Client: My target is a lipoprotein from Prevotellaceae: MKKLLMILTCCMTLALTACHQDNDDYITLATIQLDGGSDVTIERVQAMAHITNLNTKHVVSTADFTGDQVQIELLRGAYQVSIEGVLSYTDQTGNKHIRSFRAVSDYVELVGTGTSKATINIIYLD

My starting design is a nanobody: QVQLVESGGGLVQPGRSLRLSCAASGYTKRFRFMAWYRQAPGKQRELVASISRRGNADYADSVKGRFTISRDNGKNTVYLQMNSLKPEDTAVYYCNVVNHSYWGQGTQVTVSS

Folding the sequences together gives this model.
Amino acid sequence: MKKLLMILTCCMTLALTACHQDNDDYITLATIQLDGGSDVTIERVQAMAHITNLNTKHVVSTADFTGDQVQIELLRGAYQVSIEGVLSYTDQTGNKHIRSFRAVSDYVELVGTGTSKATINIIYLD
Amino acid sequence: QVQLVESGGGLVQPGRSLRLSCAASGYTKRFRFMAWYRQAPGKQRELVASISRRGNADYADSVKGRFTISRDNGKNTVYLQMNSLKPEDTAVYYCNVVNHSYWGQGTQVTVSS
């Protein structure tokens, strides 16, 4: 009786866990990378990324850049990405710059079952 | 607050192997992804490998076929098996759990003759 009850409880728990893990199959680890061009080595980014699901219109925001990238868990799907802030870089001659920037893409697909990647070109605002 | 402790780095010759470990402690609810990053001197920190709770792994192109990520969900520990090491793999290796901005000290891997 006790073993059968434990087995039934475990199966119910496993079934609930399996349903939640089905949601995990719809999640990708997205990498959003800034591209400043071949003459630019981006060193620091202090910016806010707004990542809009084009189907649901839900917005996820992050500022957790590591170098020129940020990683964020997202539903697999199509997104609009808008990034604005300040960055520093070193140019071809070794001179350092701090500049305001914007990076926008109206459509990126983030559909990988593991990692998905989008690269977005920088536009300097000054 | 999550604490991350990386270990297993060292100085090795090209072609050899190392196994990195990272223990995550503290409040840790629902790590969907765990990952390894690395940063070489003068370079940006880069994603090396990631792994989902179900064990779905993904790798940077530069390490595919040589590195294997794995995890032990019961221990909140992620591993990186690094085979056929090359000098360009020289870096400080960090683990991270996505959606947290805390980084450990990392573990140095140096591949040199």
């Amino acid at each position: 009786m006790k073993k059968l009850l434990m087995i039934l409880t475990c199966c119910m728990t496993l079934a609930l866990t399996a349903c939640h893990q089905d949601n995990d199959d719809y999640i990708t680890l997205a990498t959003i990378q800034l591209d400043g061009g071949s003459d630019v080595t981006i060193e620091r980014v202090q910016a806010m990324a707004h990542i809009t699901n084009l189907n649901t219109k839900h917005v996820v925001s992050t500022a957790d850049f590591t170098g020129d990238q940020v990683q964020i868990e997202l539903l697999r799907g199509a997104y609009q990405v808008s990034i604005e802030g300040v960055l520093s870089y070193t140019d071809q001659t070794g001179n350092k710059h701090i500049r305001s920037f914007r990076a926008v893409s109206d459509y990126v697909e983030l559909v990988g079952t593991g990692t998905s990647k989008a690269t977005i070109n920088i536009i300097y605002l000054d | 607050q999550v604490q991350l402790v990386e270990s297993g780095g060292g100085l090795v010759q090209p072609g050899r192997s190392l196994r990195l470990s990272c223990a995550a402690s503290g409040y840790t609810k629902r790590f969907r992804f765990m990952a390894w990053y690395r940063q070489a001197p003068g370079k940006q920190r880069e994603l090396v490998a990631s792994i989902s709770r179900r064990g779905n792994a993904d790798y940077a192109d530069s390490v595919k076929g040589r590195f294997t990520i794995s995890r032990d969900n019961g221990k909140n520990t992620v591993y990186l098996q690094m085979n056929s090491l090359k000098p360009e793999d020289t870096a400080v290796y960090y683990c991270n759990v996505v959606n947290h901005s805390y980084w450990g000290q990392g573990t140095q891997v140096t591949v040199s003759s």

How does it sit on the target?

Consultant: Numbering sequentially along each chain, the binder's Arg32 in CDR1 and Arg53 and Arg54 in CDR2 form salt bridges with an acidic patch of target Asp22, Asp24, Asp25 and Glu73. Binder Phe33 lies against target Ile27, Thr28, Leu29 and Glu73, and Val98 in CDR3 also meets that leucine. Binder Tyr37, Gln44 and Asp58 hydrogen-bond to target Gln71, Asp68 and Thr115, respectively. Every structure and outcome we discuss is a computed prediction, plausible but not confirmed by measurement.

Client: What happens with Phe33 to Ser and Arg54 to Lys in the binder?

Consultant: Predicted affinity falls sharply, and no reliable pose emerges. Serine cannot cover the surface the ring occupies around target Leu29, while lysine keeps the charge but may bridge target Asp22 and Asp25 less well. Either could contribute. The starting design remains the current lead.

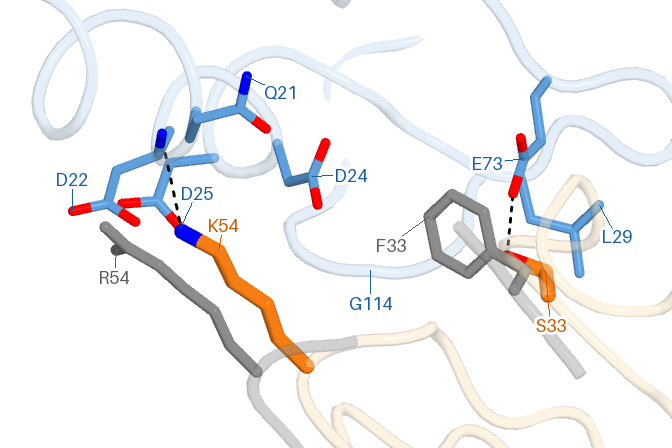
Phe33 to Ser and Arg54 to Lys near target Asp22, Asp25 and Leu29, with old side chains gray, new ones orange and target residues blue. Throughout, dashed lines are the polar contacts of just the one model drawn; the text follows the consensus of the predictions, so the two can differ.

Client: And Val98 to Pro, Asn99 to Ser and His100 to Tyr, in CDR3?

Consultant: The set is predicted to be harmless but brings no gain, so it is not kept. Proline takes over valine's contact with target Leu29, and serine hydrogen-bonds to target Glu73, which asparagine only grazes. Position 100 has no stable partner either way.

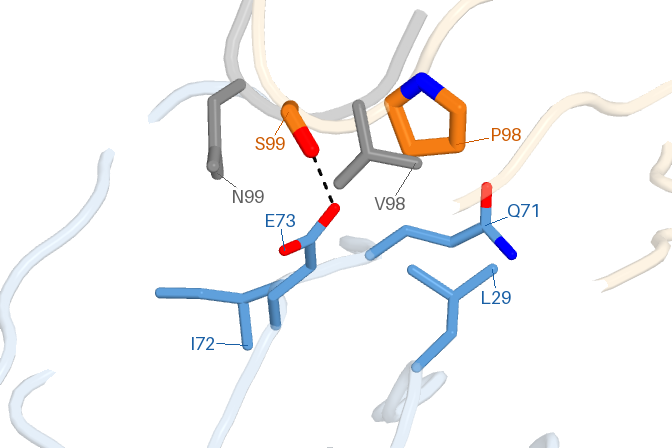
Val98 to Pro and Asn99 to Ser near target Leu29 and Glu73.

Client: What about Phe33 to Ile, Asp58 to Phe and Ser101 to Asp?

Consultant: These are predicted to be very harmful, leaving the binder's placement uncertain. Branched isoleucine may fit poorly where the flat ring meets target Ile27 and Leu29, and phenylalanine's side chain cannot replace aspartate's hydrogen bond to target Thr115. Binder Ser101 has no lasting contact to lose.

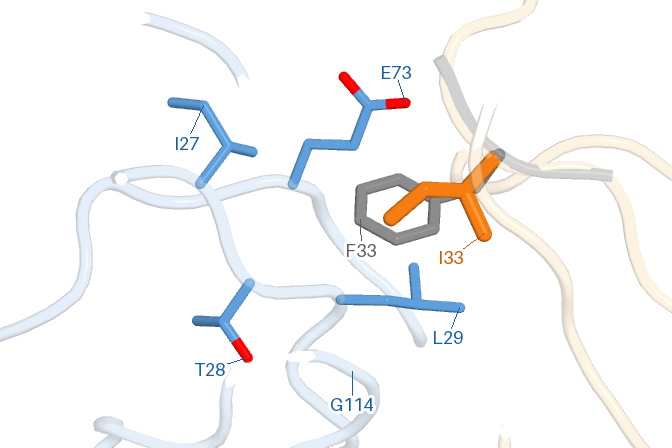
Phe33 to Ile, overlaid on the earlier pose, near target Ile27 and Leu29.

Client: How do Ser50 to Gly and Asn99 to Leu fare?

Consultant: Predicted affinity falls steeply, with no trustworthy pose. Binder Ser50 only brushes target Leu29 and Thr115, as binder Asn99 does target Ile72 and Glu73, so the contacts do not explain so large a loss.

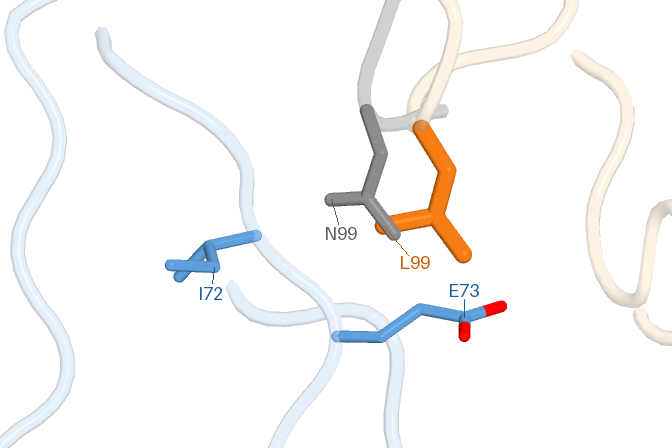
Asn99 to Leu beside target Ile72 and Glu73.

Client: And Phe33 to Tyr, Ser50 to Ala and Ser101 to Leu?

Consultant: The combination is predicted to be very harmful, and the binder finds no clear placement. Tyrosine keeps the ring, but its hydroxyl may be awkward near target Ile27 and Leu29. The two serines contribute little contact, though their replacements could also matter.

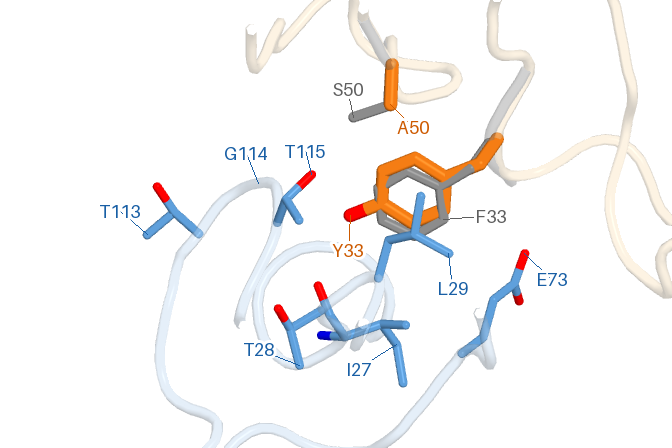
Phe33 to Tyr and Ser50 to Ala, overlaid on the earlier pose, near target Leu29 and Thr115.

Client: What about Ser50 to Asn with Val98 to Pro?

Consultant: Predicted affinity rises, and this becomes the current lead. In CDR2, the longer asparagine rests against target Leu29, which serine hardly reaches, and proline preserves valine's contact there. Binder Asn99 gains a hydrogen bond to the backbone of target Glu73, while binder Tyr37 loses its packing against target Gln71. Fuller coverage of the leucine may help, but neither substitution is tested alone.

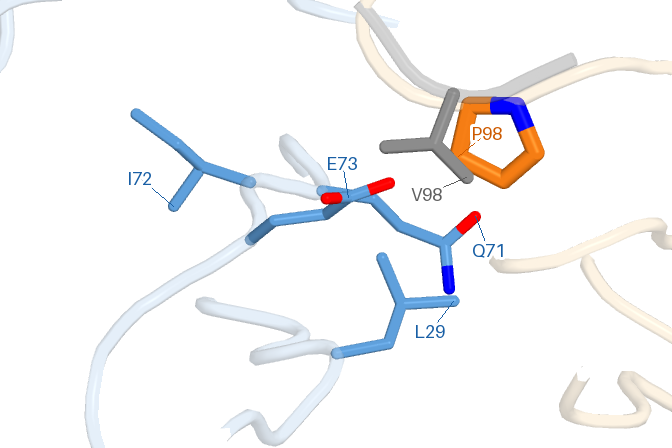
Val98 to Pro near target Leu29 and Gln71.

Client: How about Phe33 to Ser, Arg54 to Thr and Asn96 to Thr?

Consultant: Predicted affinity falls far below the current lead's, without a dependable pose. The smaller side chains probably give up both the ring's packing around target Leu29 and the salt bridge to target Asp25. Binder Asn96 only skims target Gln71 beforehand.

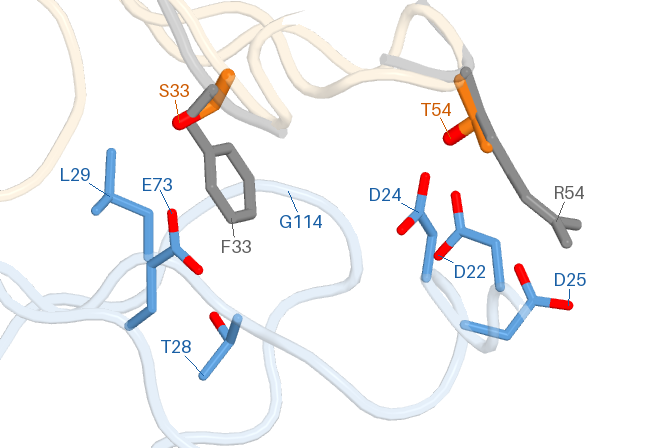
Phe33 to Ser and Arg54 to Thr, overlaid on the earlier pose, near target Asp25 and Leu29.

Client: And Asn99 to Arg with Ser101 to Asn?

Consultant: Predicted affinity is essentially unchanged, so the current lead stays. Arginine trades the backbone hydrogen bond at target Glu73 for a salt bridge, and binder Asn101 settles against target Asp64. Lost packing elsewhere, at target Ile27 and Gln71, may offset these gains.

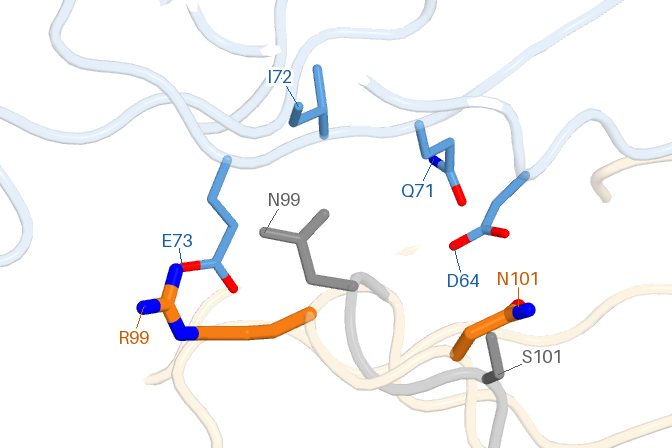
Asn99 to Arg and Ser101 to Asn near target Asp64 and Glu73.

Client: What do Asn56 to Glu and Asn99 to Gly do?

Consultant: The pair is predicted to be helpful and is carried forward. The longer glutamate in CDR2 lies against target loop residues Thr113 and Gly114, which asparagine scarcely reaches, and binder Asn50 gains a hydrogen bond to target Gln71. Position 99 loses its hydrogen bond to target Glu73, but glycine may let CDR3 settle more comfortably.

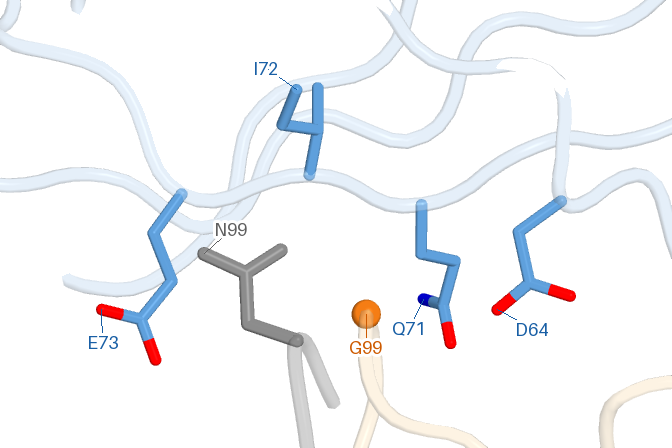
Asn99 to Gly near target Asp64, Gln71 and Glu73.

Client: What about Arg32 to Met and Arg53 to Lys?

Consultant: Predicted affinity falls heavily, and no convincing pose remains. Uncharged methionine cannot reproduce arginine's salt bridges to target Asp24 and Glu73. Lysine stays positive, but lacks the broad hydrogen-bonding head with which binder Arg53 engages target Asp22 and Asp24.

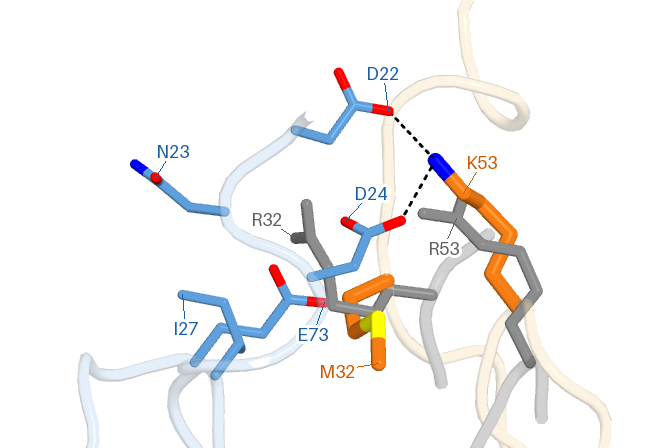
Arg32 to Met and Arg53 to Lys near target Asp22, Asp24 and Glu73.

Client: And Phe33 to Thr with Glu56 to Thr?

Consultant: That is predicted to be very harmful, with the pose unresolved. Threonine is probably too small to replace the ring against target Ile27 and Leu29, and may fall short of glutamate's reach to target Thr113 and Gly114.

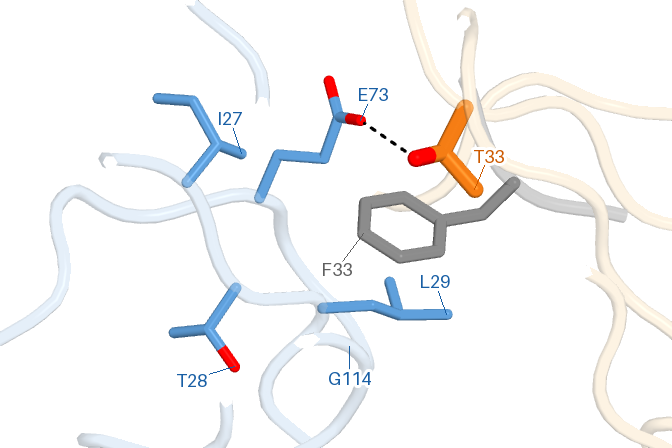
Phe33 to Thr near target Ile27, Leu29 and Gly114.

Client: How do Arg32 to Tyr, Arg53 to Asn and Pro98 to Ser fare?

Consultant: Predicted affinity falls a long way, and the binder cannot be placed reliably. Two positive charges facing target Asp24 disappear, and serine probably covers target Leu29 and Gln71 less well than proline.

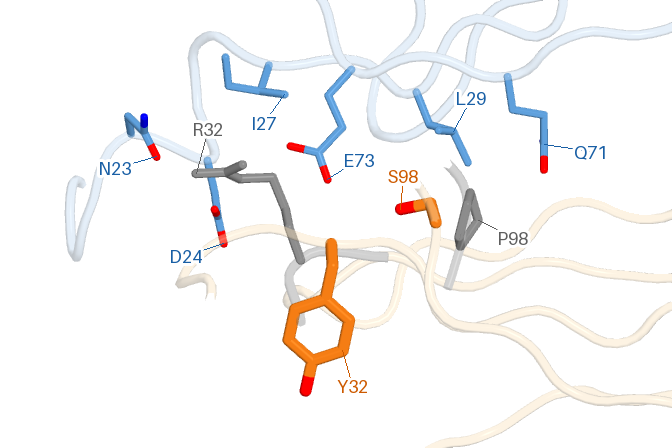
Arg32 to Tyr and Pro98 to Ser, overlaid on the earlier pose, near target Asp24, Leu29 and Glu73.

Client: What about Asn50 to Asp, Arg54 to Lys and His100 to Pro?

Consultant: Together they are predicted to be very harmful, giving no credible pose. Aspartate brings a charge beside target Leu29 and may disrupt the hydrogen bond to target Gln71. Lysine could alter the bridge to target Asp25, and proline could distort CDR3 where histidine only grazes target Asp64.

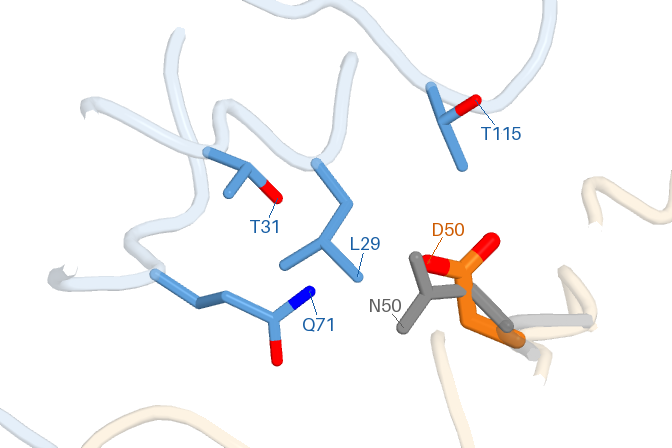
Asn50 to Asp near target Leu29 and Gln71.

Client: And Phe33 to Tyr with Asp58 to Thr?

Consultant: Predicted affinity falls sharply, leaving no settled pose. The added hydroxyl may again disturb the ring's fit around target Leu29, though replacing the aspartate that rests on target Thr115 could also be responsible.

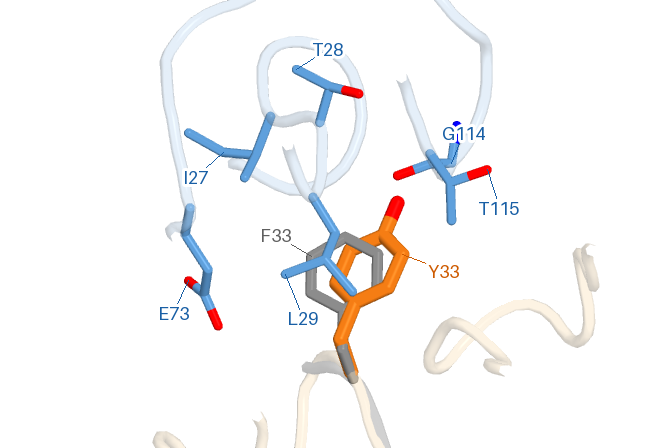
Phe33 to Tyr, overlaid on the earlier pose, near target Leu29, Gly114 and Thr115.

Client: What do Lys29 to Gly, Arg30 to Ser and Ser101 to Gly do?

Consultant: Predicted affinity rises, and all three join the current lead. None of these positions holds a stable target contact before or after, so contacts do not explain the gain. An indirect effect on the shape of CDR1 or CDR3 is possible.

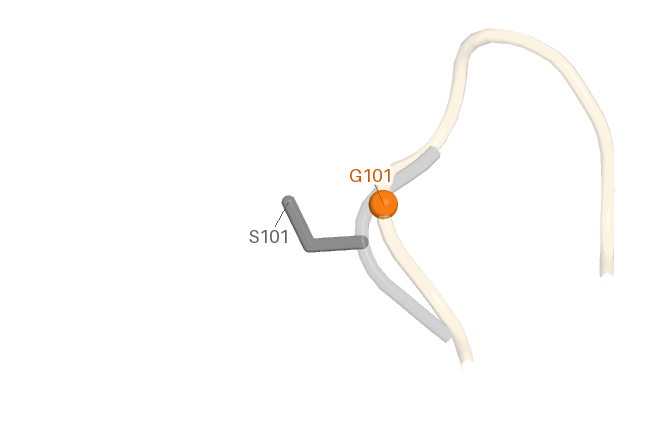
Ser101 to Gly, with no target residue near enough to draw.

Client: How about Phe33 to Leu, Arg53 to Glu and Arg54 to Asn?

Consultant: They are predicted to be very harmful, and the pose becomes uncertain. Glutamate likely repels target Asp24, which arginine attracts, and asparagine cannot form the salt bridge to target Asp25. Leucine also removes the aromatic face against target Leu29.

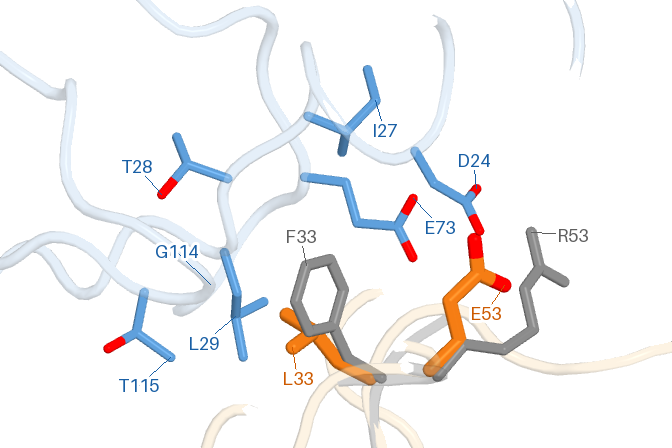
Phe33 to Leu and Arg53 to Glu, overlaid on the earlier pose, near target Asp24 and Leu29.

Client: And Arg32 to Asn, Arg54 to Lys and His100 to Arg?

Consultant: Predicted affinity falls steeply. Binder Asn32 hydrogen-bonds to target Glu73 but loses arginine's salt bridges and its contact with target Ile27. Binder Asn50 also loses its hydrogen bond to target Gln71. Lysine still bridges to target Asp25, and the new arginine bridges to target Glu73, apparently without making up the loss.

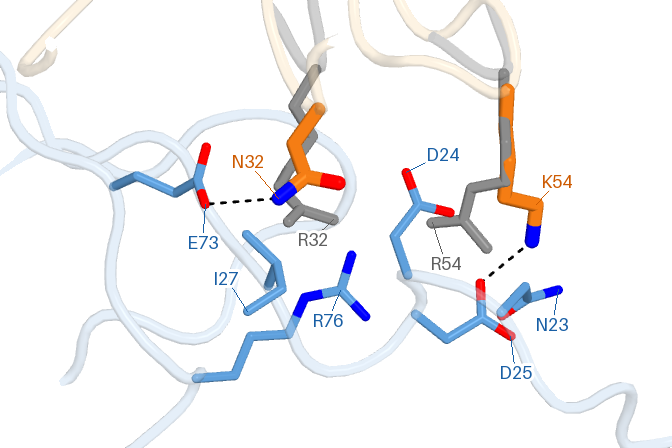
Arg32 to Asn and Arg54 to Lys near target Asp24, Asp25 and Glu73.

Client: What about Phe33 to Leu with Gly99 to Arg?

Consultant: This pair is predicted to be very harmful. Leucine still meets target Ile27, Leu29 and Glu73 but misses target Thr28 and Gly114, while arginine leans on target Glu73. The pose shifts, and despite some new contacts, binder Asn50 loses its bond to target Gln71 and binder Glu56 leaves target Thr113. Either the lost ring or the added bulk could drive that shift.

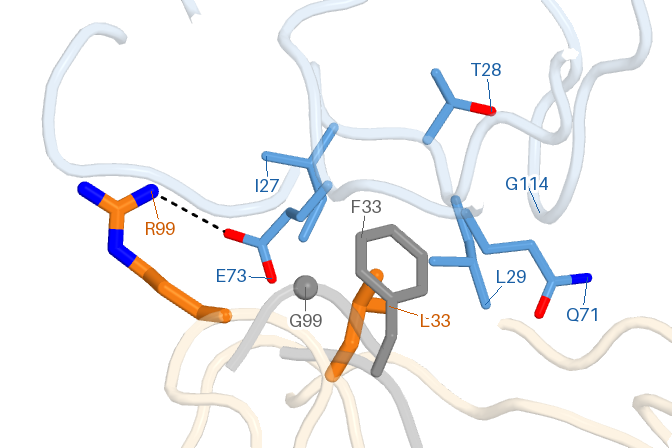
Phe33 to Leu and Gly99 to Arg near target Leu29, Gln71 and Glu73.

Client: And Phe33 to Val with Arg54 to Val?

Consultant: Predicted affinity falls greatly, with no reliable placement. Valine is probably too short to span the ring's patch around target Leu29, and it offers no charge to target Asp25.

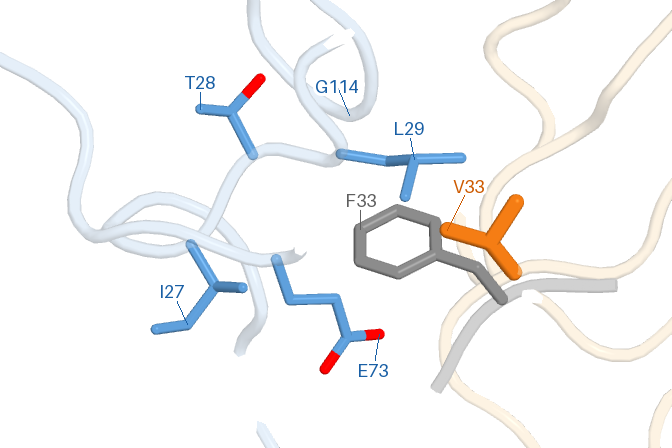
Phe33 to Val near target Ile27, Thr28 and Leu29.

Client: Which design comes out best overall?

Consultant: The one carrying Lys29 to Gly, Arg30 to Ser, Ser50 to Asn, Asn56 to Glu, Val98 to Pro, Asn99 to Gly and Ser101 to Gly: QVQLVESGGGLVQPGRSLRLSCAASGYTGSFRFMAWYRQAPGKQRELVANISRRGEADYADSVKGRFTISRDNGKNTVYLQMNSLKPEDTAVYYCNVPGHGYWGQGTQVTVSS

Its predicted affinity is far above the starting design's, with moderate confidence in the modelled interface.

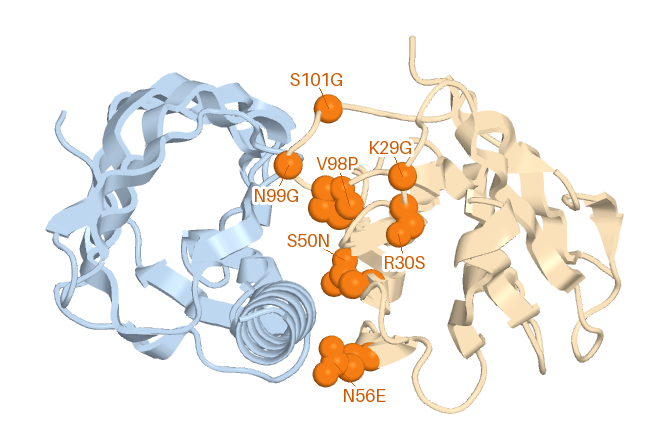
The whole final complex, target pale blue and binder pale orange, with side chains that differ from the start as orange spheres.

Client: So what does this target want from a binder?

Consultant: The predictions favor arginines at binder positions 32, 53 and 54, facing target Asp24, Asp25 and Glu73, and phenylalanine at 33, spread over target Ile27, Thr28 and Leu29. Around that core, they favor binder Asn50 and Pro98 against target Leu29 and Gln71, and binder Glu56 and Asp58 along the target loop from Thr113 to Thr115. In the binder's framework, Tyr37, Arg45, Leu47 and Trp103 together cover target Thr66 and Gln71. Small residues suit binder positions 29, 30, 99 and 101, for less clear reasons.

The predictions argue against replacing the core phenylalanine or arginines, even with similar residues: every design that does so fares much worse, although each carries more than one substitution. They also give little reason to chase extra CDR3 bonds to target Glu73, since designs that add a salt bridge there show no gain in predicted affinity.